# Designing a minibinder against glycine cleavage H-protein

The target was the glycine cleavage H-protein from Aerococcaceae, possibly a single domain of it: MKKGLSTMKRYGNQLWVQVVGPDRYRIGMTDQLQCDAGDISYANIAPLGALDVDDTLVNLEASKAAIEVASPLKGQVVARNEAAETNPGLLDSKNPSDHWLIELSQVDTQAFEALAEEE

The starting design was a minibinder of 65 residues: NETKVQRKYRRSREWISILYKIYGRKLKNAKEPKEKKAIRKYSRKVLKKKLKKLKRLKRLIKKEQ

Predicted complex (target, then binder):
Amino acid sequence: MKKGLSTMKRYGNQLWVQVVGPDRYRIGMTDQLQCDAGDISYANIAPLGALDVDDTLVNLEASKAAIEVASPLKGQVVARNEAAETNPGLLDSKNPSDHWLIELSQVDTQAFEALAEEE
Amino acid sequence: NETKVQRKYRRSREWISILYKIYGRKLKNAKEPKEKKAIRKYSRKVLKKKLKKLKRLKRLIKKEQ
Repeated sequence: MKKGLSTMKRYGNQLWVQVVGPDRYRIGMTDQLQCDAGDISYANIAPLGALDVDDTLVNLEASKAAIEVASPLKGQVVARNEAAETNPGLLDSKNPSDHWLIELSQVDTQAFEALAEEE
Repeated sequence: NETKVQRKYRRSREWISILYKIYGRKLKNAKEPKEKKAIRKYSRKVLKKKLKKLKRLKRLIKKEQ
């Protein structure tokens, strides 16, 4: 499999970011964030629309802490993991298809490329 | 259009409302007095921090106006 920008995750604010299509960036839970939170009982994910750097991407209530996670990128929220708001245990899963949070469009490619290549 | 500070304020208010519901349910479901006491202590600490942040954001919104 060719290792390129579209398959490689980058990291910011304890979140992973991955290109999943033209101008489409999926953002989800890192192992470290899951470890810091513990078992997640509630999640409130950013609404559709404008999201700026430092805006709240997700609020978590969990067994170890109540955590507010800021967005590492500016963009437009075009998809949300609605299932995780009704079933927050999905965010405890190690499967990225379960613990993703949002997808952004209108992201500055240079801002994405400036994110850390390793957790 | 909503400013960045107004957006943060709205999101913070929304989350505080959710937290009240969460902690209310936890208190209703707790059976032991020790468990209820722990929930009250923890929830008061969390809510105090969030309400302080909300008050700060409200002041910033007034400065924008």

The site lay on the target's strands and adjoining loops, between S41 and E68. Binder helix 1 placed R11 against target N44, P47 and T56, and W15 across target N44, N59, L60 and E61. Binder Y23, K26 and Y42 converged on the acidic target E61, while K50 and K53 of binder helix 2 paired with target E68.

All structures and outcomes here were computed, and none has been tested by experiment. Each round altered the current lead, meaning the best design so far, and was compared with it.

## Round 1: W15N

W15N probably impaired binding to the target, and by a wide margin. The tryptophan in helix 1 had covered target N44, N59, L60 and E61. With asparagine, the binder could no longer be placed reliably. A small polar amide presumably could not replace a broad ring lying across the strands. The starting design remained the lead.

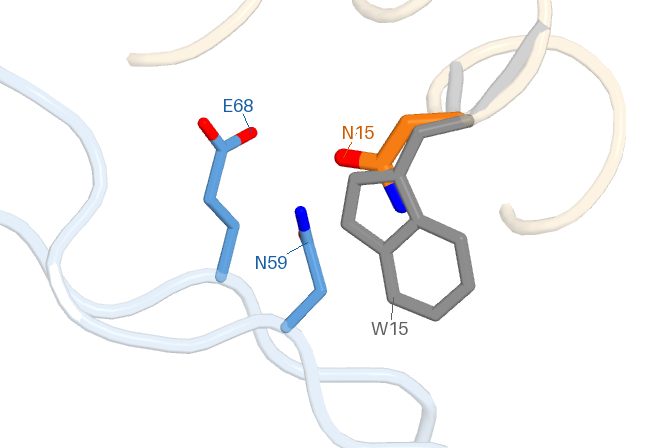
W15N near target N59 and E68, with the old binder laid onto the new pose, the old side chain in gray, the new in orange and target residues in blue. Throughout, dashed lines are the polar contacts of just the one model drawn; the text follows the consensus of the predictions, so the two can differ.

## Round 2: R11S

Under R11S, predicted affinity held steady. Arginine in helix 1 had hydrogen-bonded to target N44 and the T56 backbone and rested against P47 and T56, whereas serine only grazed T56. Binder W15 and K50 also lost contacts, but binder Y42 gained hydrogen bonds to the backbone of target A62 and A65, which may have compensated. The swap was not kept.

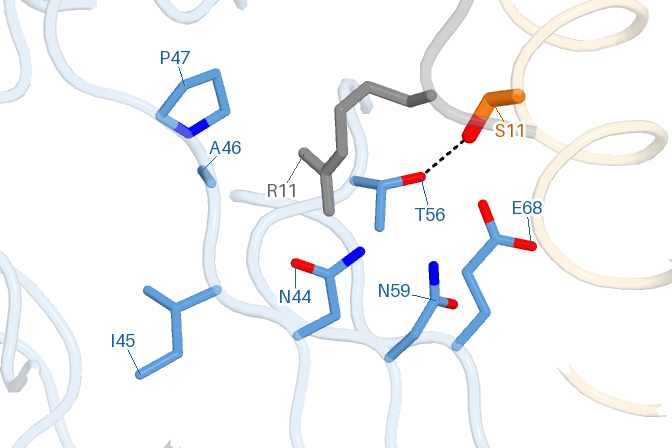
R11S with target N44, P47, T56 and their neighbours.

## Round 3: K4A and R11K

K4A with R11K was likely very detrimental to binding, relative to the current lead. In helix 1, K4 had touched target D52, and R11 had engaged target N44, P47 and T56. No dependable binding arrangement emerged after the swaps, so the loss could not be traced to particular contacts or assigned to either change. Both were dropped.

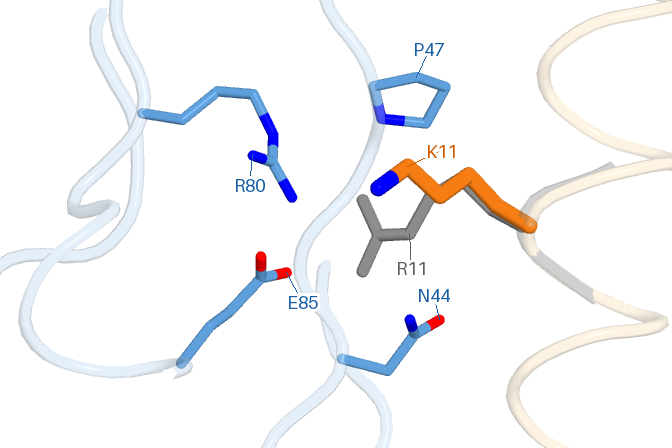
R11K with target N44, P47, R80 and E85, the old binder laid onto the new pose.

## Round 4: R11A

It seemed that R11A left predicted affinity lower. Alanine retained none of arginine's contacts. Nearby, binder W15 gained a hydrogen bond to target N59 but came away from target N44 and E61. Unlike the serine variant, this one gained no backbone hydrogen bonds through binder Y42, which may explain why two small residues fared differently. The lead was unchanged.

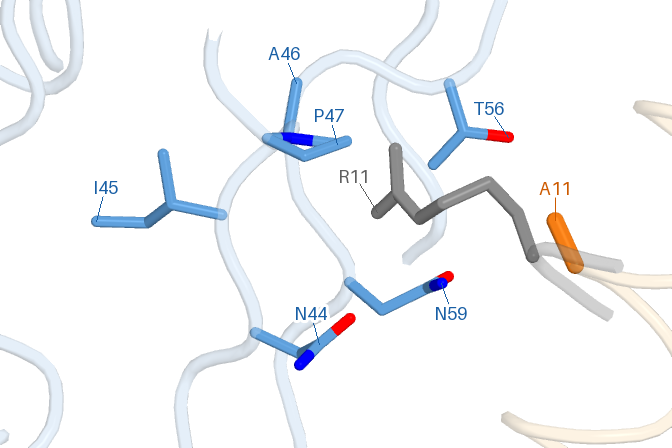
R11A facing target N44 through P47, T56 and N59.

## Round 5: Y42R

For Y42R, the affinity prediction was an improvement over the current lead. The binder's tyrosine, in helix 2, had hydrogen-bonded to target E61. Arginine formed a salt bridge there, lay against target A65, and hydrogen-bonded to the backbone of target A62, S63 and A65.

Arginine carries a positive charge and several hydrogen-bond donors, which plausibly suited a spot where a carboxylate sat beside backbone carbonyls. Y42R was carried forward.

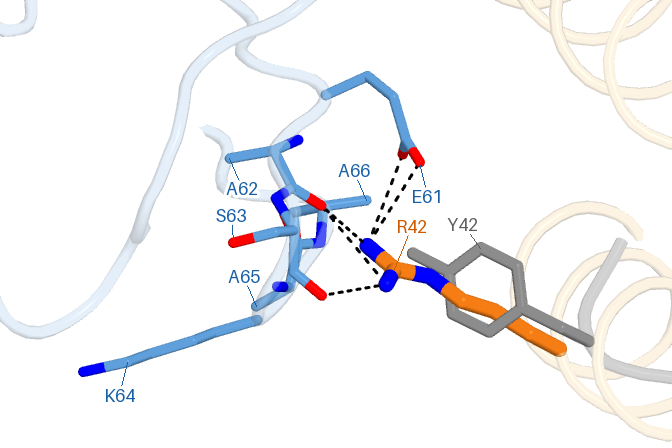
Y42R beside the target stretch from E61 to A66.

## Round 6: Y23M

With Y23M present, the binder's hold was predicted to loosen sharply. The helix 1 tyrosine had both leaned on target E61 and hydrogen-bonded to it. With methionine, the binder's position became uncertain. Methionine offers neither a flat ring nor a hydroxyl, and either absence could have mattered. Tyrosine stayed.

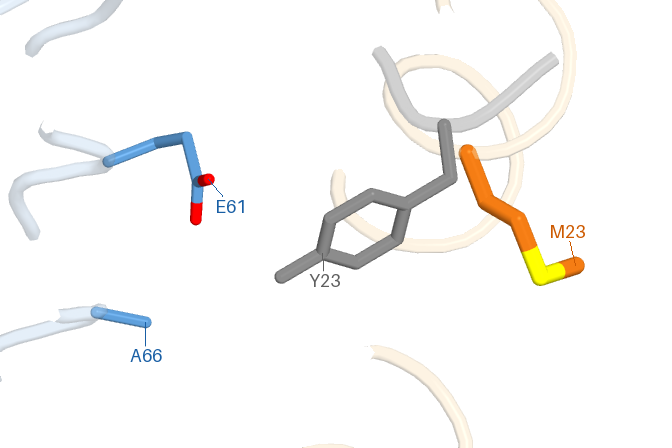
Y23M with target E61 and A66.

## Round 7: R11F

R11F brought a probable large improvement in binding. Phenylalanine gave up arginine's hydrogen bonds to target N44 and T56 and instead settled against N44, I45, A46, P47 and T56. Along helix 1, K4 exchanged a hydrogen bond to the target V53 backbone for a salt bridge with target D52. Binder R7 left target D55 to lie against P47 and G49.

The inference was that this patch, with its alanine and proline, rewarded a fitted nonpolar ring more than hydrogen bonds. R11F joined Y42R in the lead.

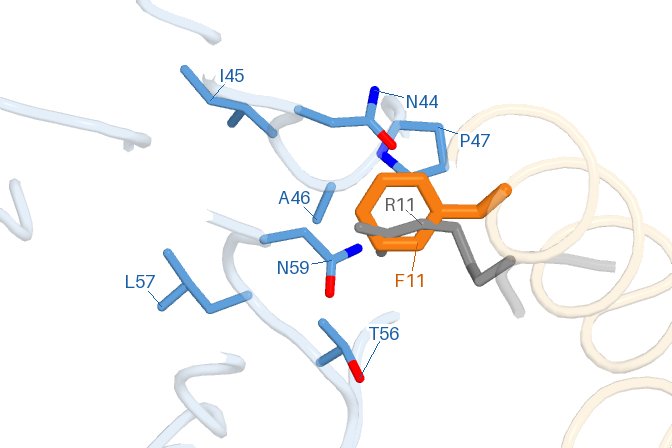
R11F among target N44 through P47, T56, L57 and N59.

## Round 8: K62E

Under K62E, computed affinity stayed about level. Neither lysine nor glutamate at this position, near the end of helix 2, made lasting contact with the target. Even a charge reversal apparently mattered little away from the interface. The swap was not adopted.

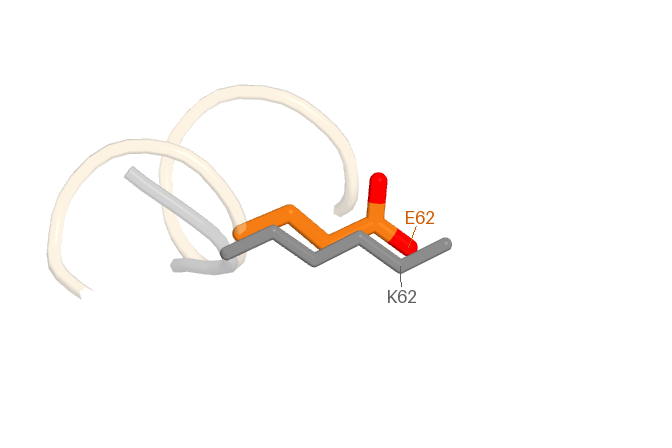
K62E, with no target residue close enough to draw.

## Round 9: R7F

Relative to the current lead, R7F was likely very harmful to binding. Arginine in helix 1 had lain along target P47 and G49 and hydrogen-bonded to the L48 backbone. Phenylalanine kept only the P47 contact, and binder R25 lost its hydrogen bond to target Y42. This loop seemed to prefer a flexible side chain able to donate hydrogen bonds, which phenylalanine cannot do. The lead stood.

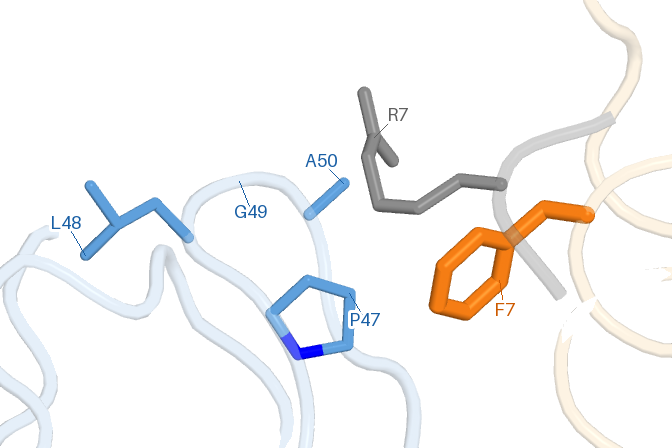
R7F beside target P47, L48, G49 and A50.

## Round 10: R7K

R7K appeared to leave predicted affinity where it was. Lysine no longer touched target G49, but it kept the P47 contact and hydrogen-bonded to the backbone of both L48 and A50. Elsewhere, hydrogen bonds from binder R25 to target Y42 and from binder K50 to target N59 disappeared. Another long, positive donor seemed an adequate substitute at this loop, but the lead did not change.

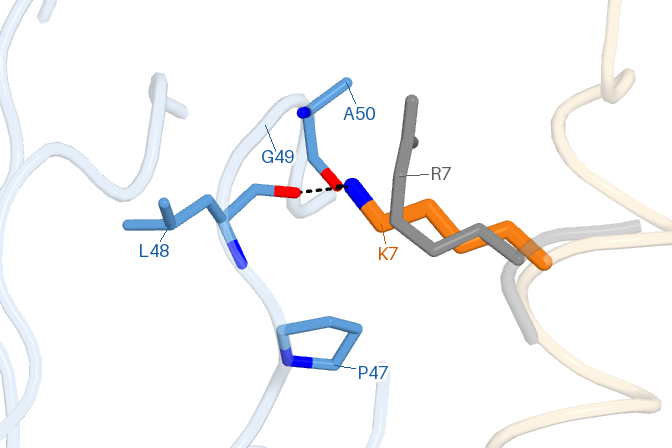
R7K beside target P47, L48, G49 and A50.

## Round 11: K8Q and V46R

For K8Q with V46R, the affinity prediction was a steep decline. In helix 1, glutamine lost lysine's salt bridge to target D55, although it still touched D55 and hydrogen-bonded to the T56 backbone. In helix 2, R46 kept valine's contact with target A66 and added a salt bridge to E61.

Meanwhile, binder R42 lost its bonds to target E61, A62 and A65. The new arginine may have displaced it, though neither swap was tested alone. Both were discarded.

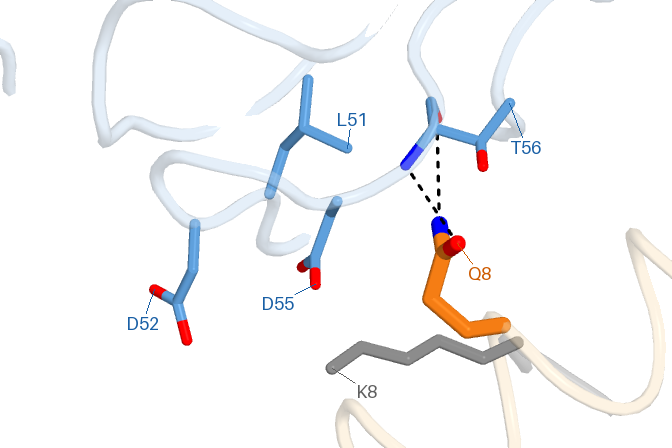
K8Q with target L51, D52, D55 and T56.

## Round 12: F11W and L54A

With F11W and L54A in place, the binder's hold was expected to weaken greatly. Tryptophan touched the same target residues as phenylalanine and added a hydrogen bond to target N44, but binder R7, W15 and R25 each lost a contact. Position 54 in helix 2 had no stable target partner before or after.

The larger ring may have nudged helix 1 out of place, or losing leucine may have affected the binder's own fold. The round could not separate these possibilities, and neither swap was kept.

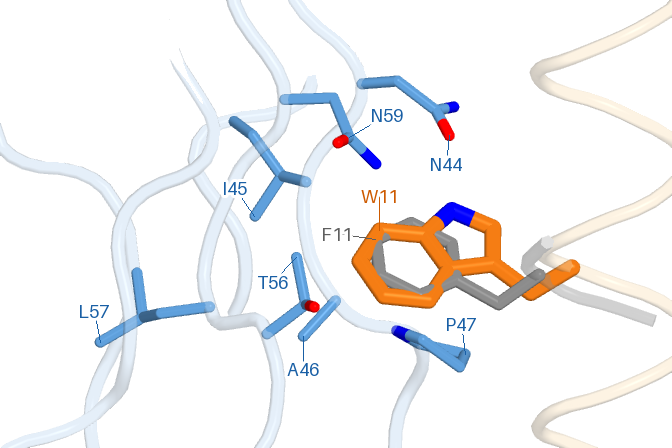
F11W among target N44 through P47, T56, L57 and N59.

## Round 13: F11L

F11L caused a probable large impairment of binding. Of the target patch that phenylalanine had covered, leucine reached only P47. Binder R7 also came off target P47 and G49, and binder W15 off target E61. Being hydrophobic was apparently insufficient without the ring's reach and flat shape. F11 was retained.

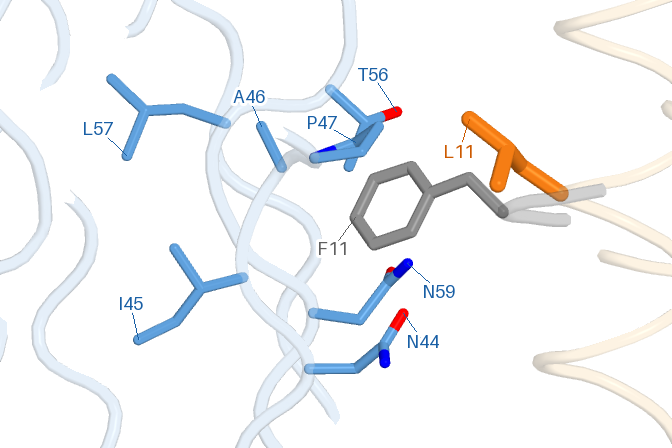
F11L facing target N44 through P47, T56, L57 and N59.

## Round 14: L60A

Under L60A, modelled affinity was essentially unchanged. This binder position, late in helix 2, did not consistently touch the target as either leucine or alanine. The hydrogen bond from binder K50 to target N59 vanished without evident cost. The lead stayed as it was.

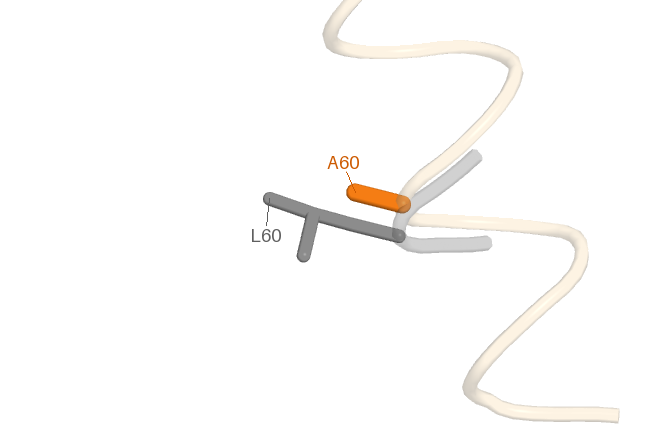
Binder L60A, with no target residue near enough to show.

## Round 15: F11R and R42H

F11R with R42H was likely strongly detrimental to binding, compared with the current lead. Arginine at position 11 engaged only target T56, and binder K4 and R7 returned to their earlier partners. Histidine at position 42 touched target E61 and A65 and hydrogen-bonded to E61, but lacked arginine's salt bridge and backbone bonds, perhaps being too short and mostly uncharged. Either change could have contributed, and both were rejected.

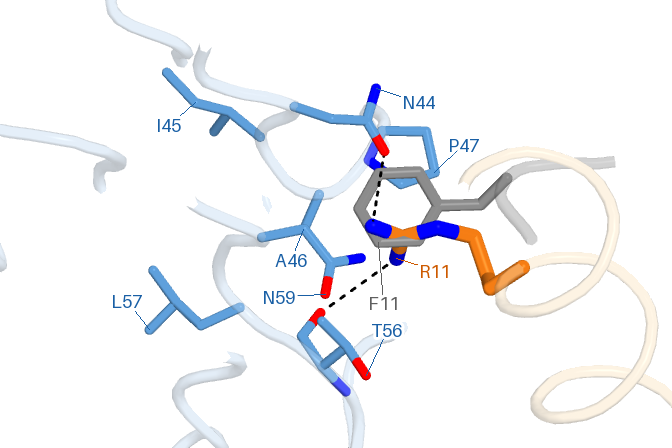
F11R with target N44 through P47, T56, L57 and N59.

## Round 16: R10D and Y23I

It seemed that R10D with Y23I, both in helix 1, left predicted affinity far lower. R10 had only brushed target P47, and aspartate made no lasting contact. Isoleucine lost tyrosine's hold on target E61, while binder R42 slipped from target A65 and binder R7 from target P47.

The result echoed Y23M, but a new negative charge near an acidic site could also have hurt. Neither swap was carried forward.

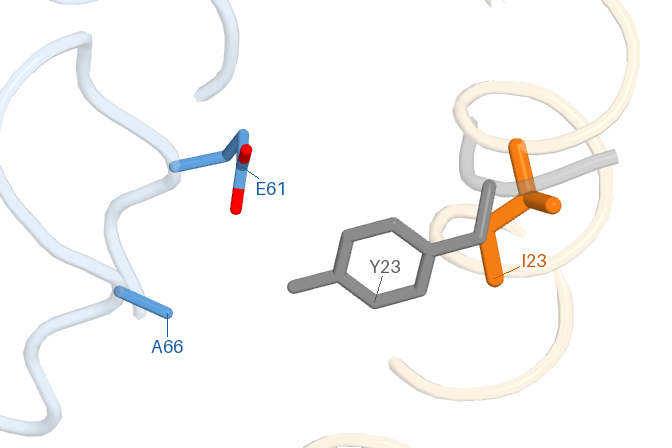
Y23I with target E61 and A66.

## Round 17: R7K and I22G

For R7K with I22G, the affinity prediction was a gain over the current lead. Lysine again touched target P47 and bonded to the L48 and A50 backbone. Further along helix 1, I22 had rested on target Y42 and E61, whereas glycine hydrogen-bonded to target Y42 through its own backbone. Binder W15 now reached target A43, binder L19 met target E61, and binder K4 gained a salt bridge to target D55. The binder's R25 and K50 hydrogen bonds were lost, as in round 10.

Since R7K alone had been neutral on the same lead, the gain pointed to I22G, at least alongside K7. Glycine usually destabilizes a helix, but removing the side chain may have let this one sit closer. Both swaps were kept.

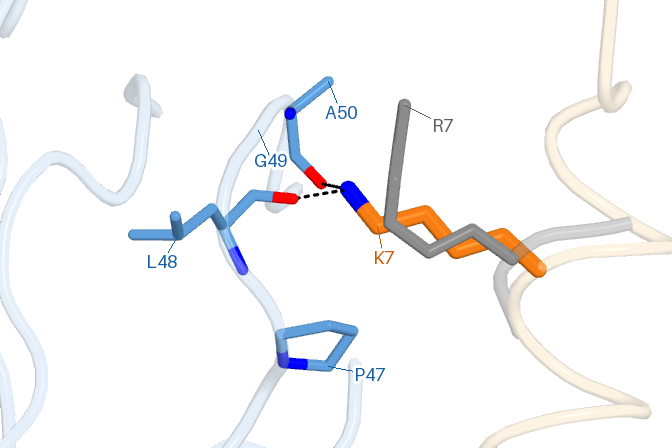
R7K next to target P47, L48, G49 and A50.

## The final design

The best design carried R7K, R11F, I22G and Y42R. It was predicted to bind far better than the starting design, and its interface was modelled with confidence.

Its sequence was: NETKVQKKYRFSREWISILYKGYGRKLKNAKEPKEKKAIRKRSRKVLKKKLKKLKRLKRLIKKEQ

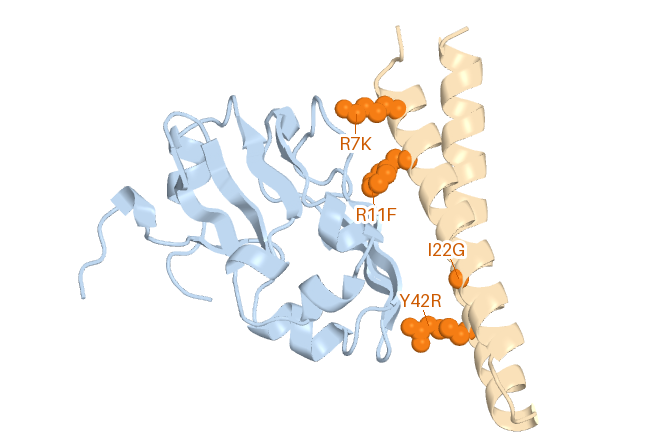
The whole final complex, with the target in pale blue, the binder in pale orange and side chains that differ from the start as orange spheres.

## What this target wanted from a binder

The predictions favored an aromatic face on binder helix 1: F11 on target N44 through P47 and T56, W15 across the target strands, and Y23 against target E61. They also favored arginine at binder position 42, engaging both target E61 and the neighbouring backbone. Binder position 7 suited lysine or arginine as a donor to the target's loop backbone, and position 22 did better as glycine than as isoleucine alongside K7. Binder K4, K8, K50 and K53 complemented the target's acidic D52, D55 and E68, although their individual contributions were not isolated.

The predictions disfavored the nonaromatic replacements tried for binder F11, W15 and Y23, as well as phenylalanine at position 7. Tryptophan at position 11 and a competing arginine at position 46 also looked risky, though each was seen only with another swap. Changes at binder positions 60 and 62, away from the interface, offered no predicted benefit.